# A nanobody against an Acinetobacter Sel1 repeat protein

A glutamate sits on a helix one turn from an arginine, placing opposite charges side by side at the edge of a hydrophobic patch. It is the landmark of our site on the target, a Sel1 repeat family protein from an unclassified Acinetobacter, possibly represented here by one domain.

Target sequence: MNFRLYFLPLVIVFFLSSCSSSSSEPLILSEQQEKNILNEYKGLLEKKKYEKAYKKLLTLENVNNISSYAKNELGNFYENGIYVDKNLDSALKYYAEAGNENYIPAIYNVGRVRLEQGYYTEAASIFKEIENRFLS

Starting nanobody: QVQLQESGGGLVQAGGSLRLSCAVSGIRPYLATMYWYRQAPGKQRELVAIIDVTGSTKYADSAKGRFTISRDNTKNTVYLQMDNLKPEDTAVYYCNAEYNRRHYWGQGTQVTVSS

Modelled complex:
Amino acid sequence: MNFRLYFLPLVIVFFLSSCSSSSSEPLILSEQQEKNILNEYKGLLEKKKYEKAYKKLLTLENVNNISSYAKNELGNFYENGIYVDKNLDSALKYYAEAGNENYIPAIYNVGRVRLEQGYYTEAASIFKEIENRFLS
Amino acid sequence: QVQLQESGGGLVQAGGSLRLSCAVSGIRPYLATMYWYRQAPGKQRELVAIIDVTGSTKYADSAKGRFTISRDNTKNTVYLQMDNLKPEDTAVYYCNAEYNRRHYWGQGTQVTVSS
Repeated sequence: MNFRLYFLPLVIVFFLSSCSSSSSEPLILSEQQEKNILNEYKGLLEKKKYEKAYKKLLTLENVNNISSYAKNELGNFYENGIYVDKNLDSALKYYAEAGNENYIPAIYNVGRVRLEQGYYTEAASIFKEIENRFLS
Repeated sequence: QVQLQESGGGLVQAGGSLRLSCAVSGIRPYLATMYWYRQAPGKQRELVAIIDVTGSTKYADSAKGRFTISRDNTKNTVYLQMDNLKPEDTAVYYCNAEYNRRHYWGQGTQVTVSS
């Protein structure tokens, strides 16, 4: 059976189209939608529904106006072992992602975790870097 | 506009030491995974050292025990301390930052180790 005469162009086009993006795109929310989502999350925390709160945060990582907050909260779950096993490496990775979005509380949290791990000079330099930026 | 600029390369006798510096702008290096790579003439670029956001370090077998990656967060600078240098360490050394799943490269600094 000779499929090359009919399918070669389609196979080439099909393979080329399969190289298109599969990336997650940020969502943009209204101010009211953001408030409602944050209140829902905080309500889950108050009721100690930590699994639901954690899974909620995972859905919020790509929500543009909430991404940094959600990543910082995920860092807190790992730092304190809330629902997940305590893991300072995972906490640092989440805090760093939020810090790369200029979420200053997460940058302080990186410094705190380094301090907790006994890396006092590195922690001090992080706090000093933030202080220098603030005072300038 | 992440920018990386290596310095500190040069000519050194075997057994000697050099410290490479990577000046970083546009990101905080302690919030990224930072790499040193090298490329000798006629060879592929190879990993030398890693420091991640946790401060954890990893080294290629050829670098273990002789090279140390570190960072100074007040200067936004990453270092590669290279001790007991050997002629086979002769290469262009590149700094790399991994930020938001992208890799950013410096232009490289030449290290030449004479016998």

That glutamate is target Glu129, and its neighbor is Arg133. Numbering runs sequentially along each chain rather than following an antibody scheme. Both chains have an Asn100, so watch which is meant.

Every structure and outcome here comes from computational prediction of the interface, not from measurement. Each variant is made from, and compared with, the best design so far, called the incumbent.

## Arg28Asp

Binder Arg28, in CDR1, lies against target Ile107 and forms a salt bridge with Glu129, close to the like-charged Arg133. Our model estimates that Arg28Asp greatly diminishes binding, so the starting design stays.

The variant cannot be placed reliably on the target. Aspartate probably sets a negative charge against Glu129 while giving up the long side chain that reached Ile107.

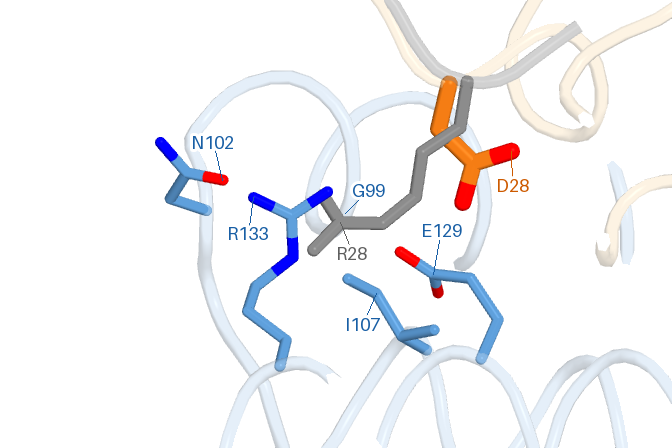
Arg28Asp laid onto the earlier pose near target Ile107, Glu129 and Arg133, with the old side chain gray, the new one orange and target residues blue. Dashes in these pictures mark polar contacts in a single prediction; the text follows the consensus of the predictions, so the two can differ.

## Leu31Phe and Thr54Ser

Binder Leu31, in CDR1, nestles against target Ala96, Gly99 and Ile107, with a backbone hydrogen bond to target Asn100. Thr54, in CDR2, touches target Asp89 and Lys93 and makes a backbone hydrogen bond with Arg114. Following Leu31Phe and Thr54Ser, the complex shows severely impaired predicted binding, and both are dropped.

No dependable arrangement emerges. The ring may crowd its site, or threonine's methyl may be missed; the pair does not tell us which.

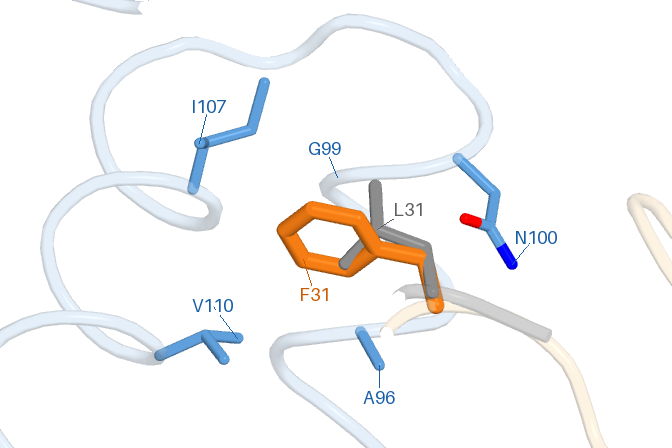
Leu31Phe beside target Ala96, Gly99, Asn100, Ile107 and Val110.

## Tyr30Lys and Val53Ser

Binder Tyr30, in CDR1, covers target Val110 and Ile126 and hydrogen-bonds to Glu129. Val53, in CDR2, rests on target Lys93 and Ala96. These mutations likely make the nanobody a far looser binder, and the incumbent stands.

The binding mode becomes uncertain. Both changes put more polar side chains against nonpolar surface, so either could contribute.

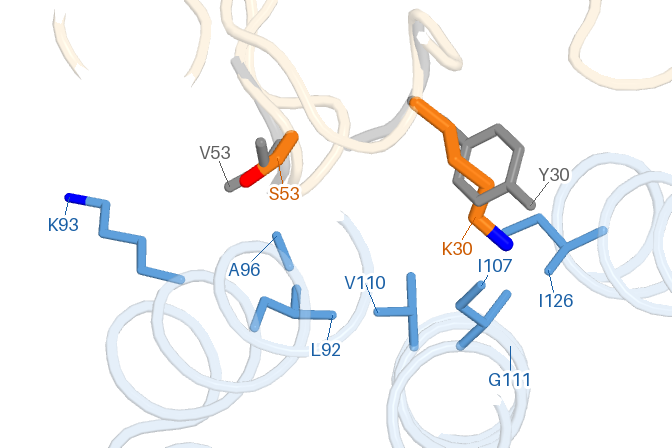
Tyr30Lys and Val53Ser laid onto the earlier pose near target Lys93, Ala96, Val110 and Ile126.

## Val53Tyr and Thr54Leu

These compact CDR2 residues sit along the target helix bearing Asp89, Lys93 and Ala96. What Val53Tyr and Thr54Leu do to predicted binding is weaken it sharply, so neither is kept.

The model finds no convincing placement. Two larger side chains may hold the loop away from the helix.

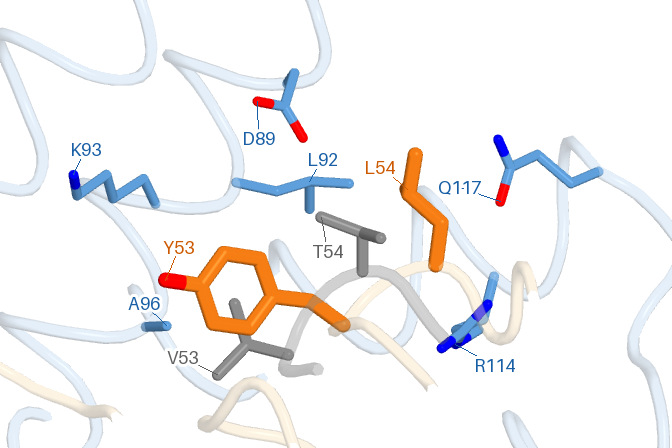
Val53Tyr and Thr54Leu among target Asp89, Leu92, Lys93, Ala96 and Arg114.

## Leu31Trp

Here binder Leu31, facing target Ala96, Gly99 and Ile107, changes alone. Our model estimates that Leu31Trp drastically diminishes binding, and leucine stays.

The complex has no trustworthy geometry. Alanine and glycine leave a shallow hollow on a helix, plausibly enough for leucine but too little for an aromatic ring, which would also fit the phenylalanine result.

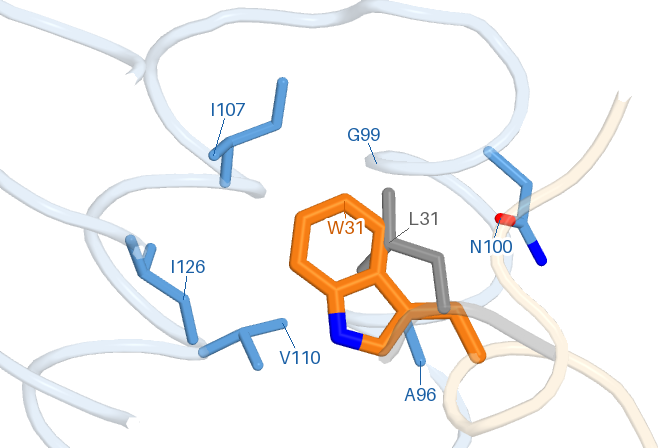
Leu31Trp beside target Ala96, Gly99, Ile107 and Val110.

## Tyr30Gly

Binder Tyr30 offers a ring to target Val110 and Ile126 and a hydrogen bond to Glu129. Following Tyr30Gly, the modelled complex shows greatly impaired binding, and the mutation is discarded.

Its position on the target is unresolved. Glycine removes the whole side chain and probably loosens the loop as well.

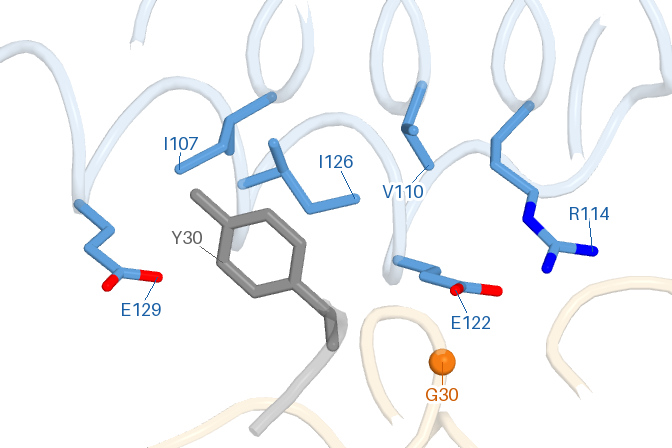
Tyr30Gly near target Val110, Ile126 and Glu129.

## Gly55Gln and Tyr99Asp

Binder Gly55, in CDR2, has no consistent target contact, while Tyr99, in CDR3, leans on target Asn100. Gly55Gln and Tyr99Asp likely make the nanobody a tighter binder, and this variant becomes the incumbent.

Gln55 grazes target Arg114, Tyr119 and Glu122, and Asp99 still meets target Asn100. Binder Asn100 now touches target Glu97 and hydrogen-bonds to its backbone. The gain could come from longer reach in CDR2, a better-seated CDR3, or both.

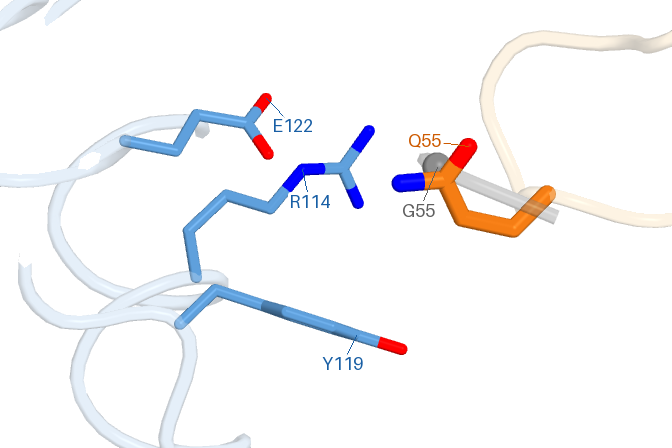
Gly55Gln beside target Arg114, Tyr119 and Glu122.

## Asn100Asp and Arg102Phe

In CDR3, binder Asn100 holds that bond to the target Glu97 backbone, and Arg102 just brushes target Asn100. What Asn100Asp and Arg102Phe do to computed binding is weaken it, so the incumbent remains.

Asp100 gains a salt bridge to target Lys71, but loses the backbone bond and sits near the acidic Glu97 and Glu101. Phe102 makes no lasting contact. Aspartate lacks asparagine's hydrogen-bond donor, and repulsion may outweigh its salt bridge, though its effect is not isolated.

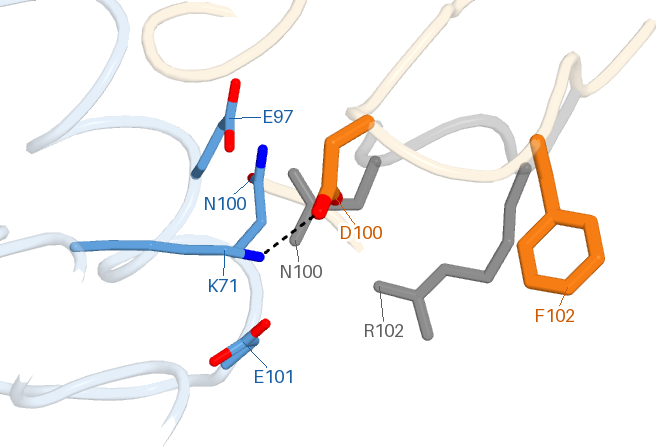
Asn100Asp and Arg102Phe with target Lys71, Glu97, Asn100 and Glu101.

## Asp99Ser

Binder Asp99 touches target Asn100 without hydrogen-bonding to it. Our model estimates that Asp99Ser boosts binding, and serine is carried forward.

Ser99 does hydrogen-bond to that asparagine. A small, neutral hydroxyl seems well suited to the available space and to the amide partner.

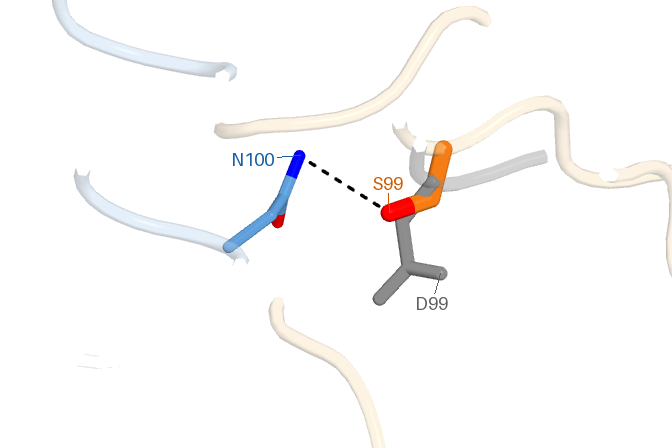
Asp99Ser beside target Asn100.

## Tyr30Lys

In this incumbent, binder Tyr30 contacts target Ile126 and hydrogen-bonds to Glu129. Following Tyr30Lys alone, the complex shows badly impaired predicted binding, so tyrosine stays.

No credible docking results. Lysine could in principle pair with Glu129, but together with the glycine variant, this suggests that the broad ring matters.

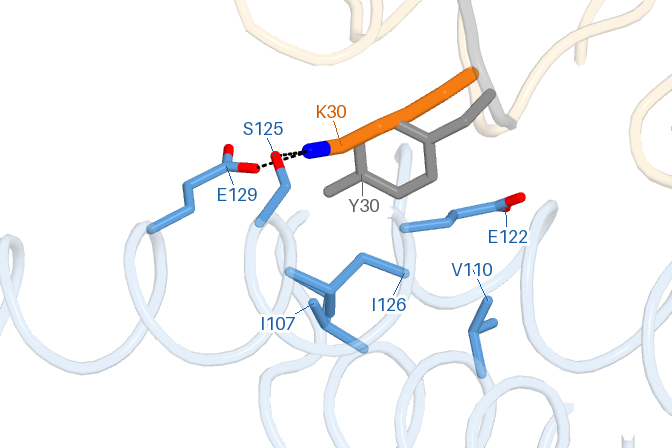
Tyr30Lys near target Val110, Ile126 and Glu129.

## Leu31Ile and Thr54Ile

Binder Leu31 now touches target Ala96, Gly99 and Val110, keeping its backbone bond to target Asn100, while Thr54 meets Asp89. Leu31Ile and Thr54Ile likely make the nanobody a much looser binder, and both are set aside.

The model cannot settle on a complex. Isoleucine branches nearer the backbone than leucine, and at position 54 it puts hydrocarbon beside an acid. Either might disturb the fit.

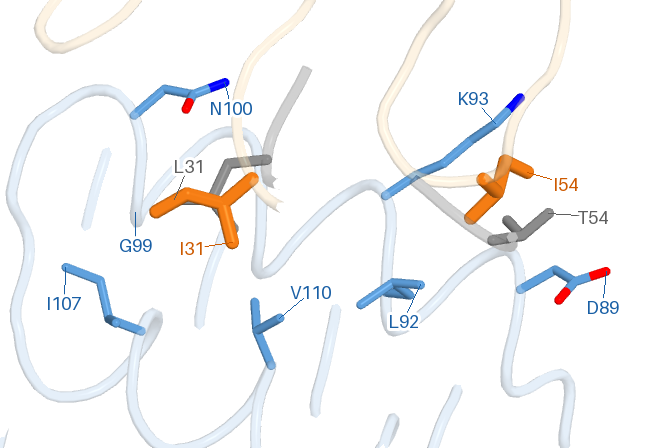
Leu31Ile and Thr54Ile among target Asp89, Leu92, Gly99 and Val110.

## Gln55Asn and Arg102Glu

Binder Gln55 by now lies against target Arg114 and Tyr119 and hydrogen-bonds to Glu122; Arg102 has no stable contact. What Gln55Asn and Arg102Glu do to predicted binding is strengthen it, giving a new incumbent.

Asn55 hydrogen-bonds to both target Arg114 and Glu122 while still touching Tyr119. An amide can accept from arginine and donate to glutamate, and the shorter one may fit between them better. Glu102 stays clear of the target, but a contribution from its charge cannot be excluded.

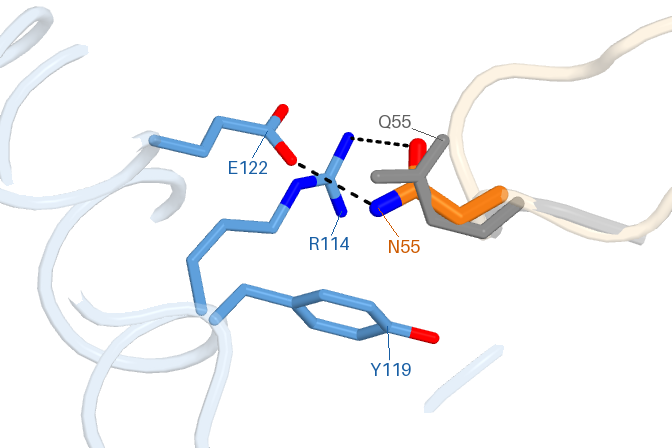
Gln55Asn beside target Arg114, Tyr119 and Glu122.

## Arg28Tyr and Asn100Leu

Binder Arg28 keeps its Glu129 salt bridge and Ile107 contact, and also hydrogen-bonds to target Asn102. Binder Asn100 bonds to target Asn100 and the Glu97 backbone. Our model estimates that Arg28Tyr and Asn100Leu strongly diminish binding, so neither is retained.

Tyr28 touches and hydrogen-bonds to target Glu129 and Arg133, but gives up the salt bridge, Ile107 and Asn102. Leu100 lies against target Glu97, Asn100 and Glu101 without hydrogen bonds. Lost charge pairing and a greasy side chain on polar surface may both cost something.

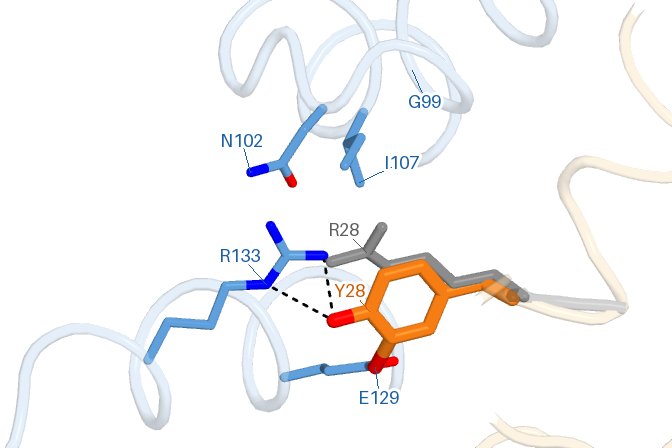
Arg28Tyr near target Asn102, Ile107, Glu129 and Arg133.

## Leu31Ile

The incumbent's Leu31 contacts target Ala96, Gly99, Ile107 and Val110. Following Leu31Ile alone, the complex shows impaired computed binding, and leucine is kept.

Ile31 preserves the backbone bond to target Asn100 and now also rests against it, but loses Ile107. Binder Tyr30 gains a backbone bond with target Arg114 and Thr54 touches Lys93, while the bond between the two Asn100 residues disappears. The altered branching seems to shift the whole fit, so shape matters even between isomers.

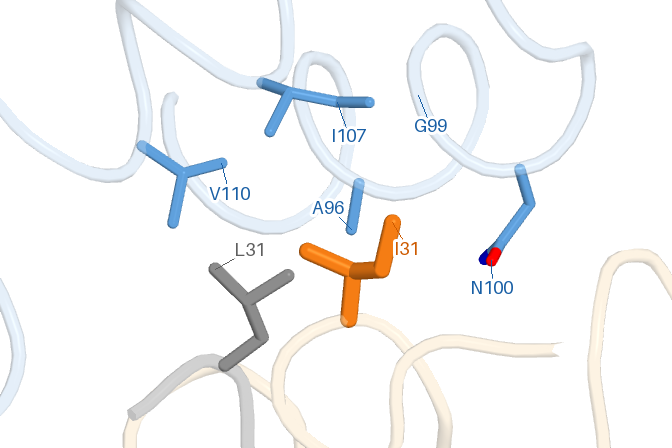
Leu31Ile beside target Ala96, Gly99, Asn100, Ile107 and Val110.

## Ser99Tyr

Binder Ser99 hydrogen-bonds to target Asn100, and Ser99Tyr restores the starting residue. This likely makes the nanobody a far looser binder, so serine stays.

Tyr99 lies against target Asn100 and bonds to its backbone, and Leu31 also gains contact there. However, binder Tyr30 and Leu31 both lose target Ile107, and binder Asn100 loses its bond to the Glu97 backbone. The bulky ring apparently unseats contacts well beyond its own.

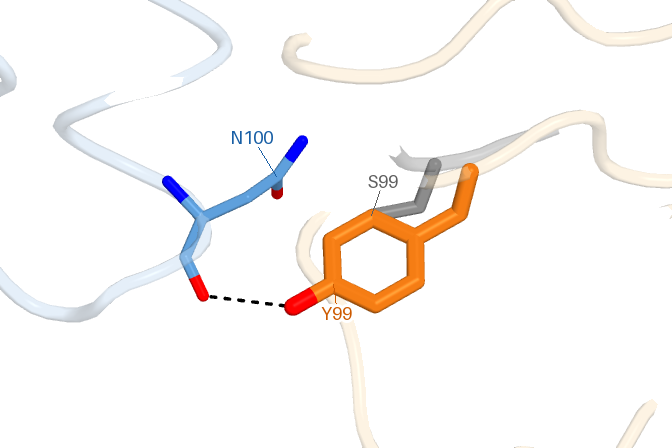
Ser99Tyr beside target Asn100.

## What this target wants from a binder

The best design carries Gly55Asn, Tyr99Ser and Arg102Glu. It is predicted to bind far better than the starting nanobody, with a confidently modelled interface.

Final sequence: QVQLQESGGGLVQAGGSLRLSCAVSGIRPYLATMYWYRQAPGKQRELVAIIDVTNSTKYADSAKGRFTISRDNTKNTVYLQMDNLKPEDTAVYYCNAESNREHYWGQGTQVTVSS

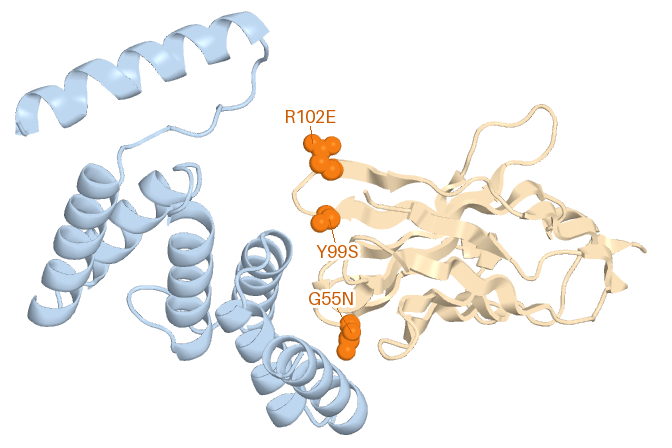
The final complex, with the target pale blue, the binder pale orange and side chains that differ from the start shown as orange spheres.

The predictions favor keeping CDR1 as the anchor. That means arginine at 28 to pair with target Glu129, tyrosine at 30 to cover Ile107 and Ile126 while bonding to Glu129, and leucine at 31 against Ala96, Gly99, Ile107 and Val110.

In CDR2, they favor compact valine and threonine at 53 and 54, and asparagine at 55 to bridge target Arg114 and Glu122. In CDR3, they favor small, neutral hydrogen-bonding residues: serine at 99 for target Asn100, and asparagine at 100 for that residue and the Glu97 backbone. Except for position 99, these CDR2 and CDR3 preferences rest on paired mutations, and glutamate at 102 has no demonstrated role.

The predictions disfavor an acid at 28, loss of the ring at 30, a large ring or isoleucine's branching at 31, and bulk at 99. More tentatively, they argue against enlarging 53 and 54, or placing an acidic or hydrophobic side chain at 100.